The target is the N-terminal domain of a bacterial PhnA protein of the proteobacterial type. Its binding site spans helices and loops, with aromatic side chains set among acidic ones.

Target sequence: MAKGLEKYQERQAALSLLGKDLTRRAGSKCELCEASGVALRPYEVPPEEEVPTLENCVFACDTCREQLENPKRMDAGHWRCACQSVWSEVPAAQVVAARVLDRLGKEELWAREALEDVYFDEEVEEWIARKPL

Starting design, an 89-residue minibinder: MLSPEEREAREARLRRLRRILNPEHAAVVARFKAAAQTSDSAVHEALRREVRKIGHPELRKFSEEEIDEVVRERARQIIERLRARAARA

Predicted starting complex, target first:
Amino acid sequence: MAKGLEKYQERQAALSLLGKDLTRRAGSKCELCEASGVALRPYEVPPEEEVPTLENCVFACDTCREQLENPKRMDAGHWRCACQSVWSEVPAAQVVAARVLDRLGKEELWAREALEDVYFDEEVEEWIARKPL
Amino acid sequence: MLSPEEREAREARLRRLRRILNPEHAAVVARFKAAAQTSDSAVHEALRREVRKIGHPELRKFSEEEIDEVVRERARQIIERLRARAARA
Repeated sequence: MAKGLEKYQERQAALSLLGKDLTRRAGSKCELCEASGVALRPYEVPPEEEVPTLENCVFACDTCREQLENPKRMDAGHWRCACQSVWSEVPAAQVVAARVLDRLGKEELWAREALEDVYFDEEVEEWIARKPL
Repeated sequence: MLSPEEREAREARLRRLRRILNPEHAAVVARFKAAAQTSDSAVHEALRREVRKIGHPELRKFSEEEIDEVVRERARQIIERLRARAARA
């Protein structure tokens, strides 16, 4: 019991320490939808590593985070932004956007077509495949 | 001939450069998907134009040779995919 709580607290502390670096990398905008002037928090891109890192997180607004955590409630209109963020220079953001487009592409032609346009390096392709939305 | 370590280091540099230029690649793909026609030189020129606009601070770490190599690679990839789509139509 104490080990589980300690590990959780260490993870939360690690995520908190990333906030400054994530803010700088993101330019103070959501890395998925580019919303500015909103609260941003780290989202660990699945599958979660034992220790959160800058490379494994995106800095995202509540709208994006909430929908990623509840994919059945994703608003297709909101996720038009993934057509841009799937080209992100940030691999973690690219992975999230690709997973969103893959899920939405089952019913949305624009999402399927957007995903088909992108060139992924091997590392990103492998990451996308490890855990679909 | 590069050693295995030197080859891997170079590949890592080019991989980072490709990611930095992804937004410019996306802009060119969008432009030429919408166009009725395209030529190899038009794609190359469009990519070079987009790269000249970029203000990414990390870009100065890369030589013109490295940038030219990635631009040529991306242009080839765009042209191949556009032609494959045309062949399916």

The binder's first helix lies against target Trp87 and brings basic side chains to target Glu89, Asp117, Asp121 and Glu123. Its fourth helix meets the target stretch from Glu116 to Tyr119. All structures and binding outcomes here are computed, and none is measured. Each variant is made from the best design so far and compared with it.

## Variant 1: Arg16 and Arg81

If arginine 16 to lysine and arginine 81 to valine are introduced, the predicted verdict for binding is severe impairment. In the starting design, binder Arg16 forms a salt bridge with target Glu89, while Arg81 hydrogen bonds to the target backbone from Glu116 to Val118 and to Tyr119, against which it also rests. Valine's side chain cannot make such bonds, but the variant has no reliable placement on the target, and neither substitution can be blamed alone.

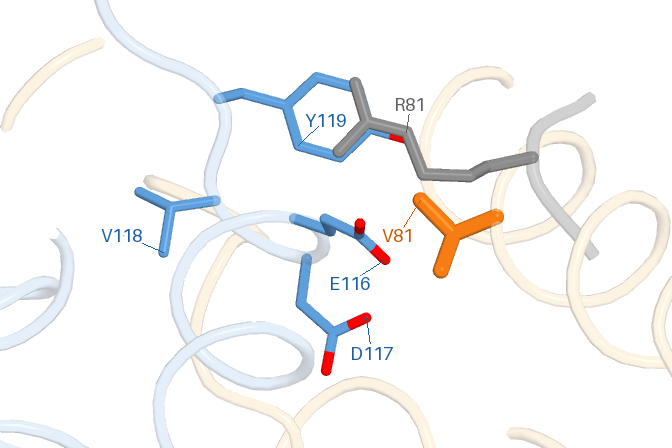
Arginine 81 to valine, overlaid on the earlier pose, with the old side chain gray, the new one orange and target Glu116 to Tyr119 blue. Dashes in these pictures mark polar contacts in a single prediction; the text follows the consensus of the predictions, so the two can differ.

## Variant 2: Asn22

If asparagine 22 to isoleucine is engineered into this binder, the target is expected to find it a far looser partner. Asn22, in the first helix, sits against target Trp87, and with isoleucine no convincing complex emerges. A hydrophobic group might seem a natural neighbour for tryptophan, but this position may need asparagine's shape or polarity.

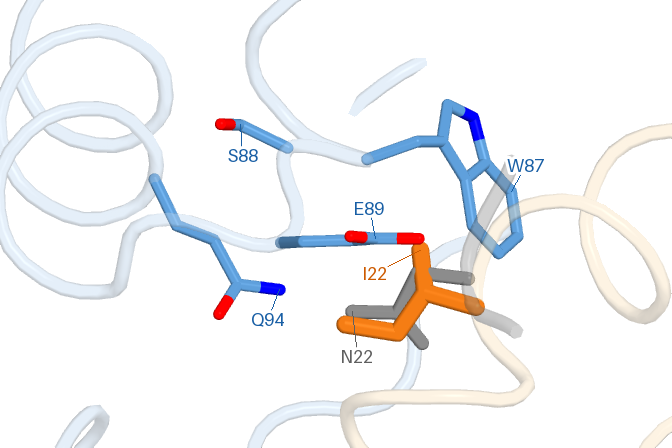
Asparagine 22 to isoleucine, beside target Trp87, Ser88, Glu89 and Gln94.

## Variant 3: Arg16 and Asn22

Here is the call for arginine 16 to tyrosine with asparagine 22 to isoleucine: predicted binding is sharply down. Binder Ile22 lies against target Trp87 and Glu89, but Tyr16 gives up the salt bridge to Glu89 and finds no lasting partner. Binder Arg19 gains hydrogen bonds to target Gln94 and the Ser88 and Glu89 backbone, while losing its bridge to Glu123. Binder His56 also loses its hydrogen bond to target Glu89, and Arg15 leaves Asp121. The new contacts apparently cannot repay these losses.

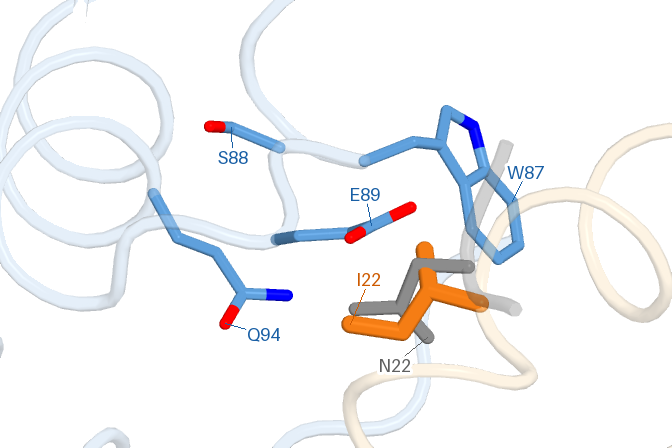
Asparagine 22 to isoleucine in the double variant, with target Trp87, Ser88, Glu89 and Gln94.

## Variant 4: Arg19

With arginine 19 to lysine installed, the binder is predicted to prove far inferior. From the first helix, Arg19 rests against target Glu89 and Pro91 and forms salt bridges with Asp121 and Glu123. Lysine keeps the charge, yet the binding geometry becomes uncertain. Spanning these carboxylates probably takes arginine's broad guanidinium group.

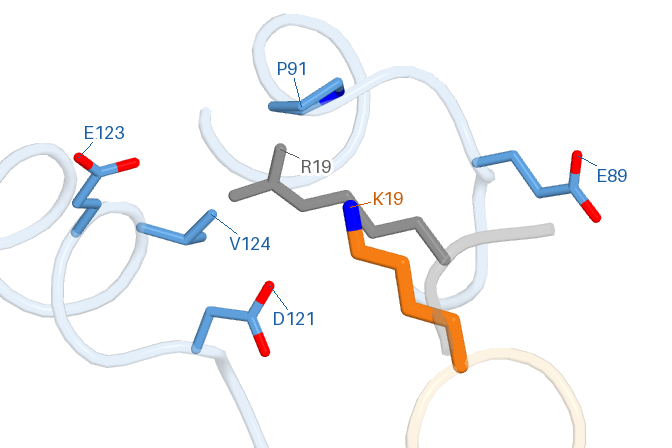
Arginine 19 to lysine, among target Glu89, Pro91, Asp121 and Glu123.

## Variant 5: Arg16 and Arg81

The flag on arginine 16 to lysine with arginine 81 to serine is a large predicted affinity loss. No dependable complex remains. Serine is polar, but probably too short to reach the target backbone as binder Arg81 does. Because Lys16 is again present, the effects remain entangled.

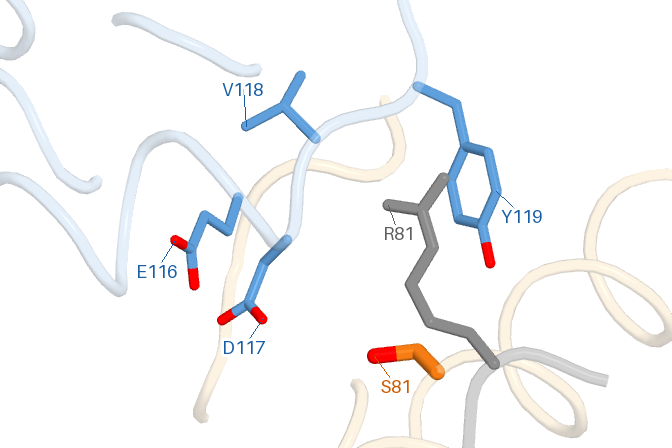
Arginine 81 to serine, overlaid on the earlier pose beside target Glu116 to Tyr119.

## Variant 6: Arg19 and Pro23

If arginine 19 to methionine and proline 23 to valine are introduced, the computed verdict is greatly impaired binding. Binder Pro23 only grazes target Trp87, whereas Arg19 pairs with target Asp121 and Glu123, which uncharged methionine cannot do. That loss is a plausible cause, although the variant cannot be placed reliably and valine may contribute.

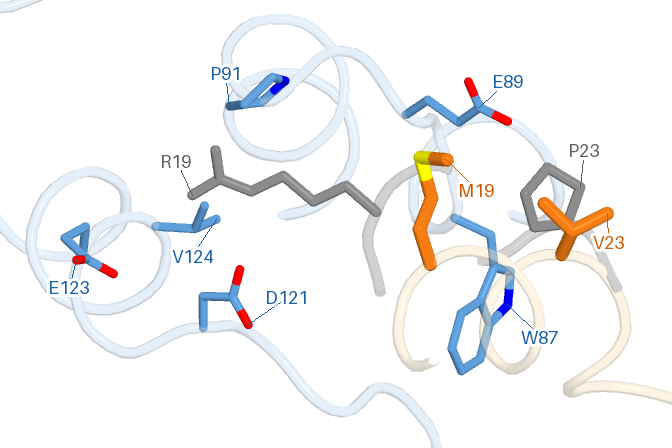
Arginine 19 to methionine and proline 23 to valine, near target Trp87, Glu89, Asp121 and Glu123.

## Variant 7: Pro23

If proline 23 to arginine is engineered in, the target is predicted to find the binder a tighter partner. Where proline brushes only target Trp87, arginine also reaches lightly toward Glu34, Gln84 and Ser88. Binder Asn22 gains a hydrogen bond to the backbone of target Ser88. Removing proline may let the first helix settle, and a positive charge should suit this acidic surface. This variant becomes the best design so far.

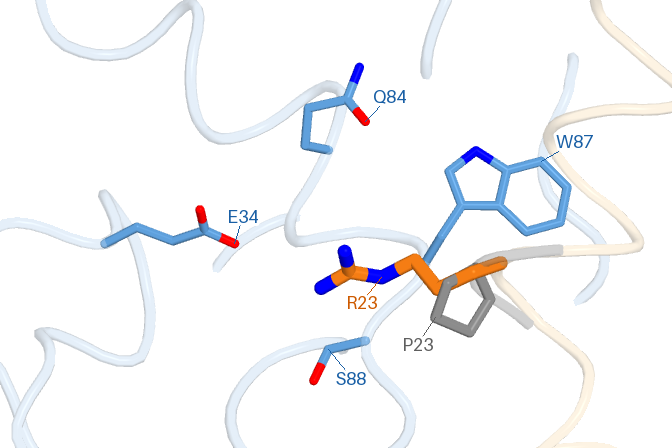
Proline 23 to arginine, with target Glu34, Gln84, Trp87 and Ser88.

## Variant 8: Ile20

The call for isoleucine 20 to lysine is that modelled binding is down. Binder Ile20 hardly meets target Glu89, while lysine forms a salt bridge with it. However, binder Arg16 loses its own bridge to Glu89, and His56 its hydrogen bond. The lysine seems to compete for a carboxylate that is already well served.

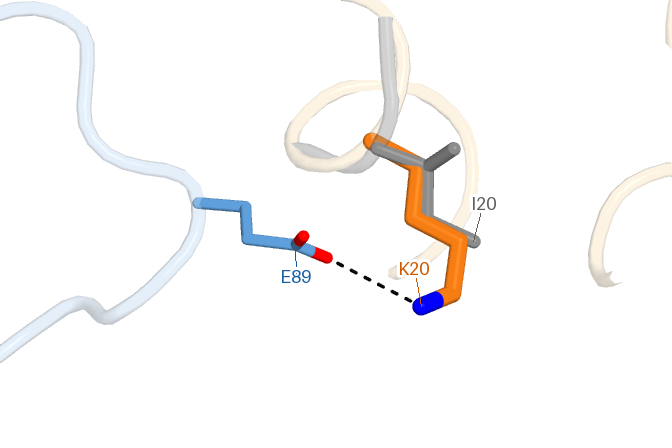
Isoleucine 20 to lysine, beside target Glu89.

## Variant 9: Gln77 and Arg81

With glutamine 77 to valine and arginine 81 to phenylalanine installed, a much poorer binder is expected. Both original residues lie in the fourth helix and engage target Tyr119 through packing and hydrogen bonds. The hydrophobic pair yields no trustworthy arrangement, suggesting that this patch needs polar partners, though the separate effects are unknown.

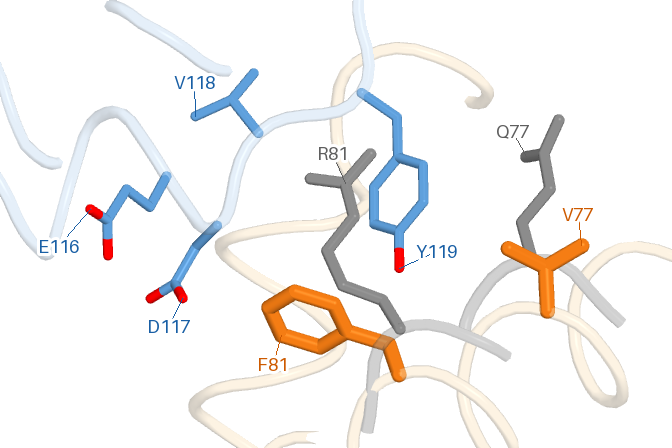
Glutamine 77 to valine and arginine 81 to phenylalanine, overlaid on the earlier pose beside target Glu116 to Tyr119.

## Variant 10: Ala26 and Arg85

Alanine 26 to glycine with arginine 85 to serine is flagged for a large loss of predicted affinity. Beforehand, binder Ala26 touches target Trp87, and Arg85, in the fourth helix, forms a salt bridge with target Asp117. Both side chains shrink and the complex becomes ill defined. This variant alone cannot tell us which loss matters.

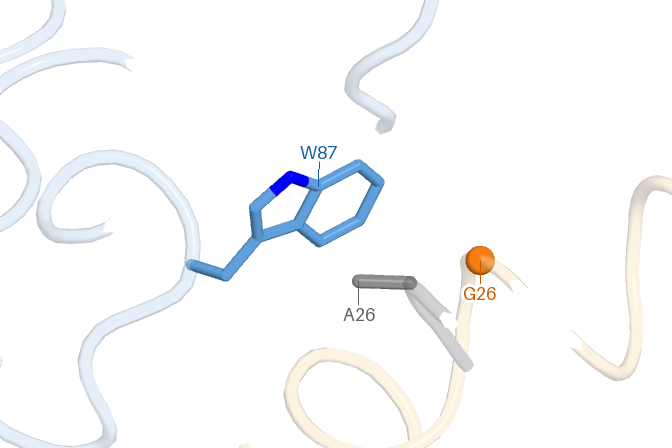
Alanine 26 to glycine in the double variant, beside target Trp87.

## Variant 11: Ala26

If alanine 26 to glycine is introduced alone, the predicted verdict for binding is improvement. Glycine retains little of alanine's contact with target Trp87, but binder Arg23 gains a backbone-to-backbone hydrogen bond with that residue. Glycine usually costs helix stability, yet removing the methyl group may allow a closer approach here. Gly26 joins Arg23 in the best design so far, and the comparison implicates the Arg85 substitution in the previous result.

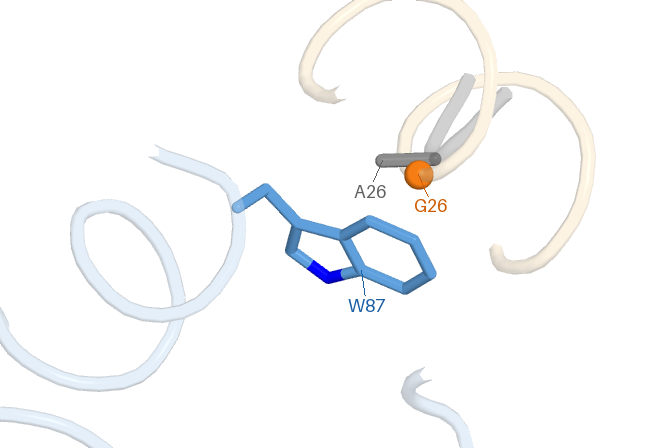
Alanine 26 to glycine alone, beside target Trp87.

## Variant 12: Arg81

If arginine 81 to isoleucine is built in, the target is expected to find a much looser partner. The binder no longer docks convincingly. This substitution isolates position 81, and suggests that a branched hydrocarbon cannot replace arginine's hydrogen bonds to target Tyr119 and the preceding backbone.

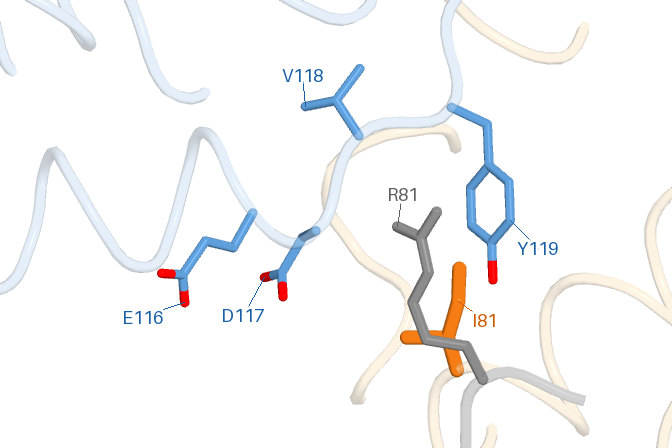
Arginine 81 to isoleucine, overlaid on the earlier pose beside target Glu116 to Tyr119.

## Variant 13: Asn22

Here is the call for asparagine 22 to arginine: computed binding is far down. In the best design so far, binder Asn22 both touches target Trp87 and hydrogen bonds to the Ser88 backbone. Arginine leaves the binder's placement unresolved. Taken with isoleucine, it points to a need for a compact polar side chain.

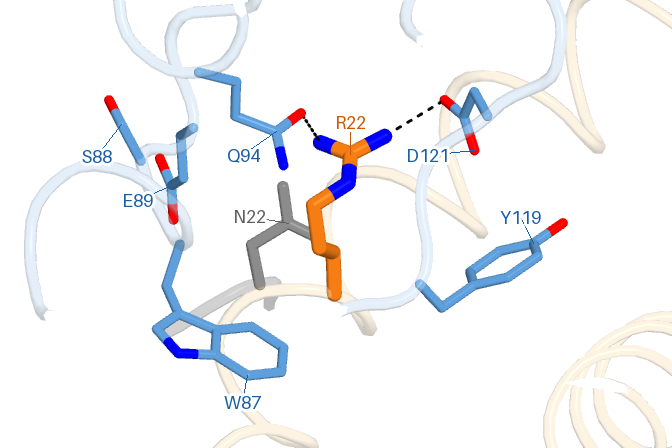
Asparagine 22 to arginine, among target Trp87, Ser88, Glu89, Gln94, Tyr119 and Asp121.

## Variant 14: Val29

With valine 29 to tyrosine installed, the binder is modelled as greatly inferior. Val29, in the first helix, fits against target Asp117, and tyrosine gives no credible complex. The large ring may crowd the interface, although there are no new contacts to confirm this.

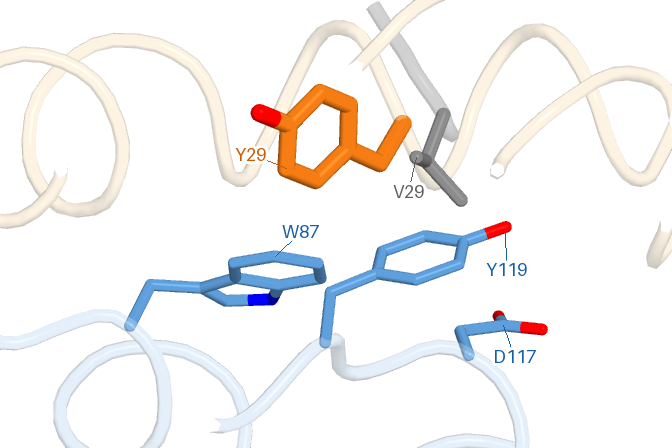
Valine 29 to tyrosine, near target Trp87, Asp117 and Tyr119.

## Variant 15: Ile78

The flag on isoleucine 78 to alanine is a steep fall in expected affinity. Binder Ile78 only skims target Tyr119, yet alanine leaves the docking in doubt. So faint a contact does not explain the result; isoleucine's bulk may help position the fourth helix.

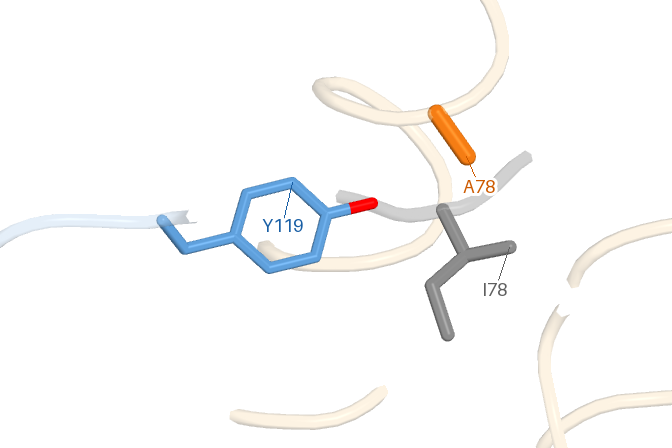
Isoleucine 78 to alanine, beside target Tyr119.

## Variant 16: Arg81

If arginine 81 to glutamate is introduced, the modelled verdict for binding is severe impairment. No reliable bound arrangement is found. Glutamate cannot donate arginine's hydrogen bonds to the target backbone, and its charge probably adds repulsion near target Glu116 and Asp117.

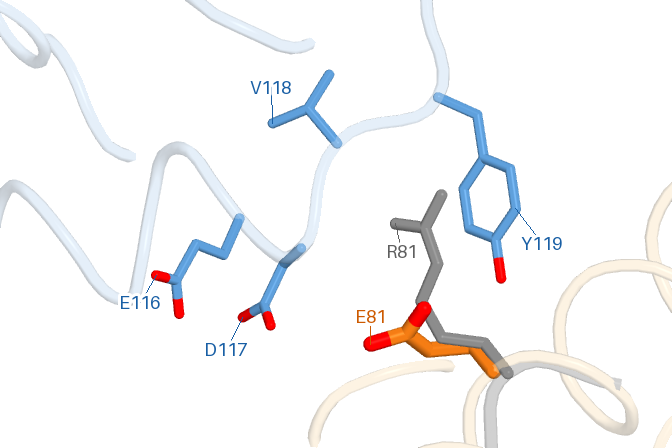
Arginine 81 to glutamate, overlaid on the earlier pose beside target Glu116 to Tyr119.

## Variant 17: His25

If histidine 25 to aspartate is engineered in, the target is predicted to find a far weaker partner. His25, in the first helix, nestles against target Trp87 and Tyr119, and with aspartate the fit becomes uncertain. Losing the ring and bringing negative charge to an acidic site may both count against it.

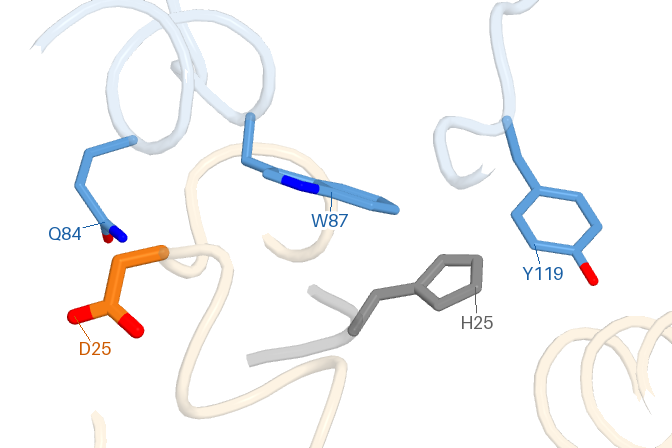
Histidine 25 to aspartate, overlaid on the earlier pose near target Gln84, Trp87 and Tyr119.

## Variant 18: Asn22 and Arg23

For asparagine 22 to isoleucine with arginine 23 to valine, the call is that predicted binding drops steeply. Both original residues touch target Trp87 and hydrogen bond to the target backbone there or at Ser88. Their replacements give no well-defined complex. Ile22 is already damaging alone in the starting design, so valine's share is unclear.

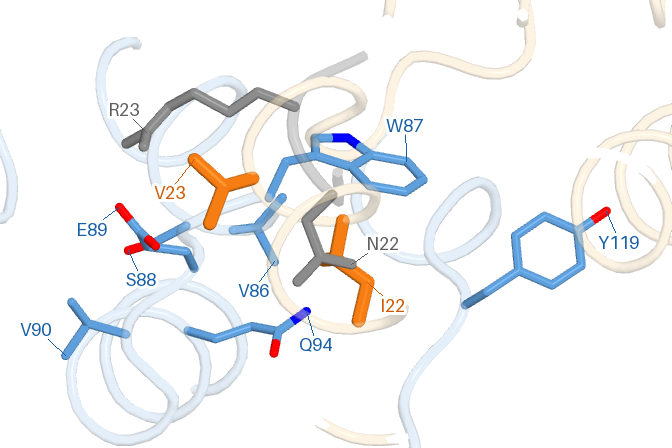
Asparagine 22 to isoleucine and arginine 23 to valine, overlaid on the earlier pose near target Val86 to Val90.

## Variant 19: His25 and Ile67

With histidine 25 to phenylalanine and isoleucine 67 to lysine installed, the binder is predicted to prove superior. Binder Phe25 keeps the contact with target Trp87 but leaves Tyr119. Binder Arg74 and Ile78 now press against that tyrosine, with Ile78 adding a backbone hydrogen bond, while His56 loses its packing against target Glu89. Position 67, in the fourth helix, has no persistent target contact before or after. Aromatic packing by Phe25 is a plausible explanation, but neither substitution is tested alone. Both are kept.

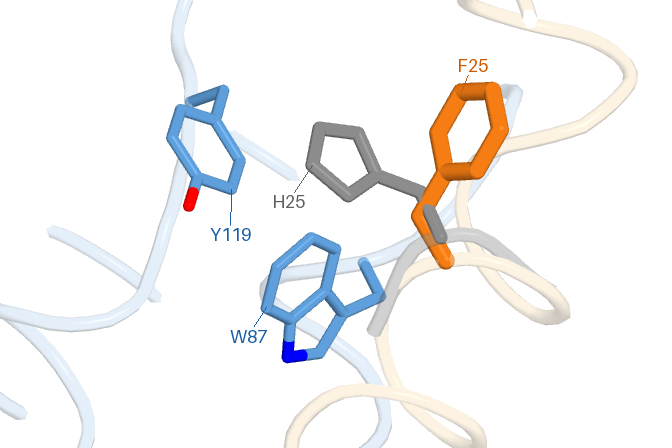
Histidine 25 to phenylalanine, with target Trp87 and Tyr119.

## What the target wants

The best design overall is variant 19, predicted to bind far better than the start. It carries proline 23 to arginine, histidine 25 to phenylalanine, alanine 26 to glycine and isoleucine 67 to lysine.

Final sequence: MLSPEEREAREARLRRLRRILNREFGAVVARFKAAAQTSDSAVHEALRREVRKIGHPELRKFSEEEKDEVVRERARQIIERLRARAARA

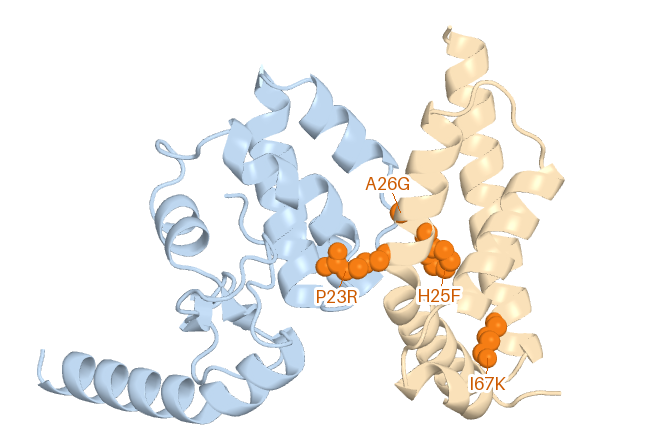
The final complex, with the target pale blue, the binder pale orange and side chains that differ from the start as orange spheres.

Around target Trp87, the predictions favor a close fit from the binder's first helix: compact, polar Asn22, a ring at position 25, tiny Gly26 and modestly sized Val29. Binder Arg23 also engages Trp87, and in the final complex it forms a salt bridge with target Glu34 and a hydrogen bond to the Gln84 backbone.

Around target Tyr119, they favor packing from binder Arg74, Gln77 and Ile78, with Arg81 donating hydrogen bonds to the nearby target backbone. The target's carboxylates call for well-placed partners on the binder: Arg16 and His56 for Glu89, Arg19 for Asp121 and Glu123, and Lys33 and Arg85 for Asp117.

The predictions argue against replacing binder Arg81 or Arg85, or exchanging Arg19 even for lysine. They also disfavor a hydrophobic or long side chain at binder position 22, an acid at 25, a large ring at 29, a shortened side chain at 78, and an extra positive charge that competes for target Glu89.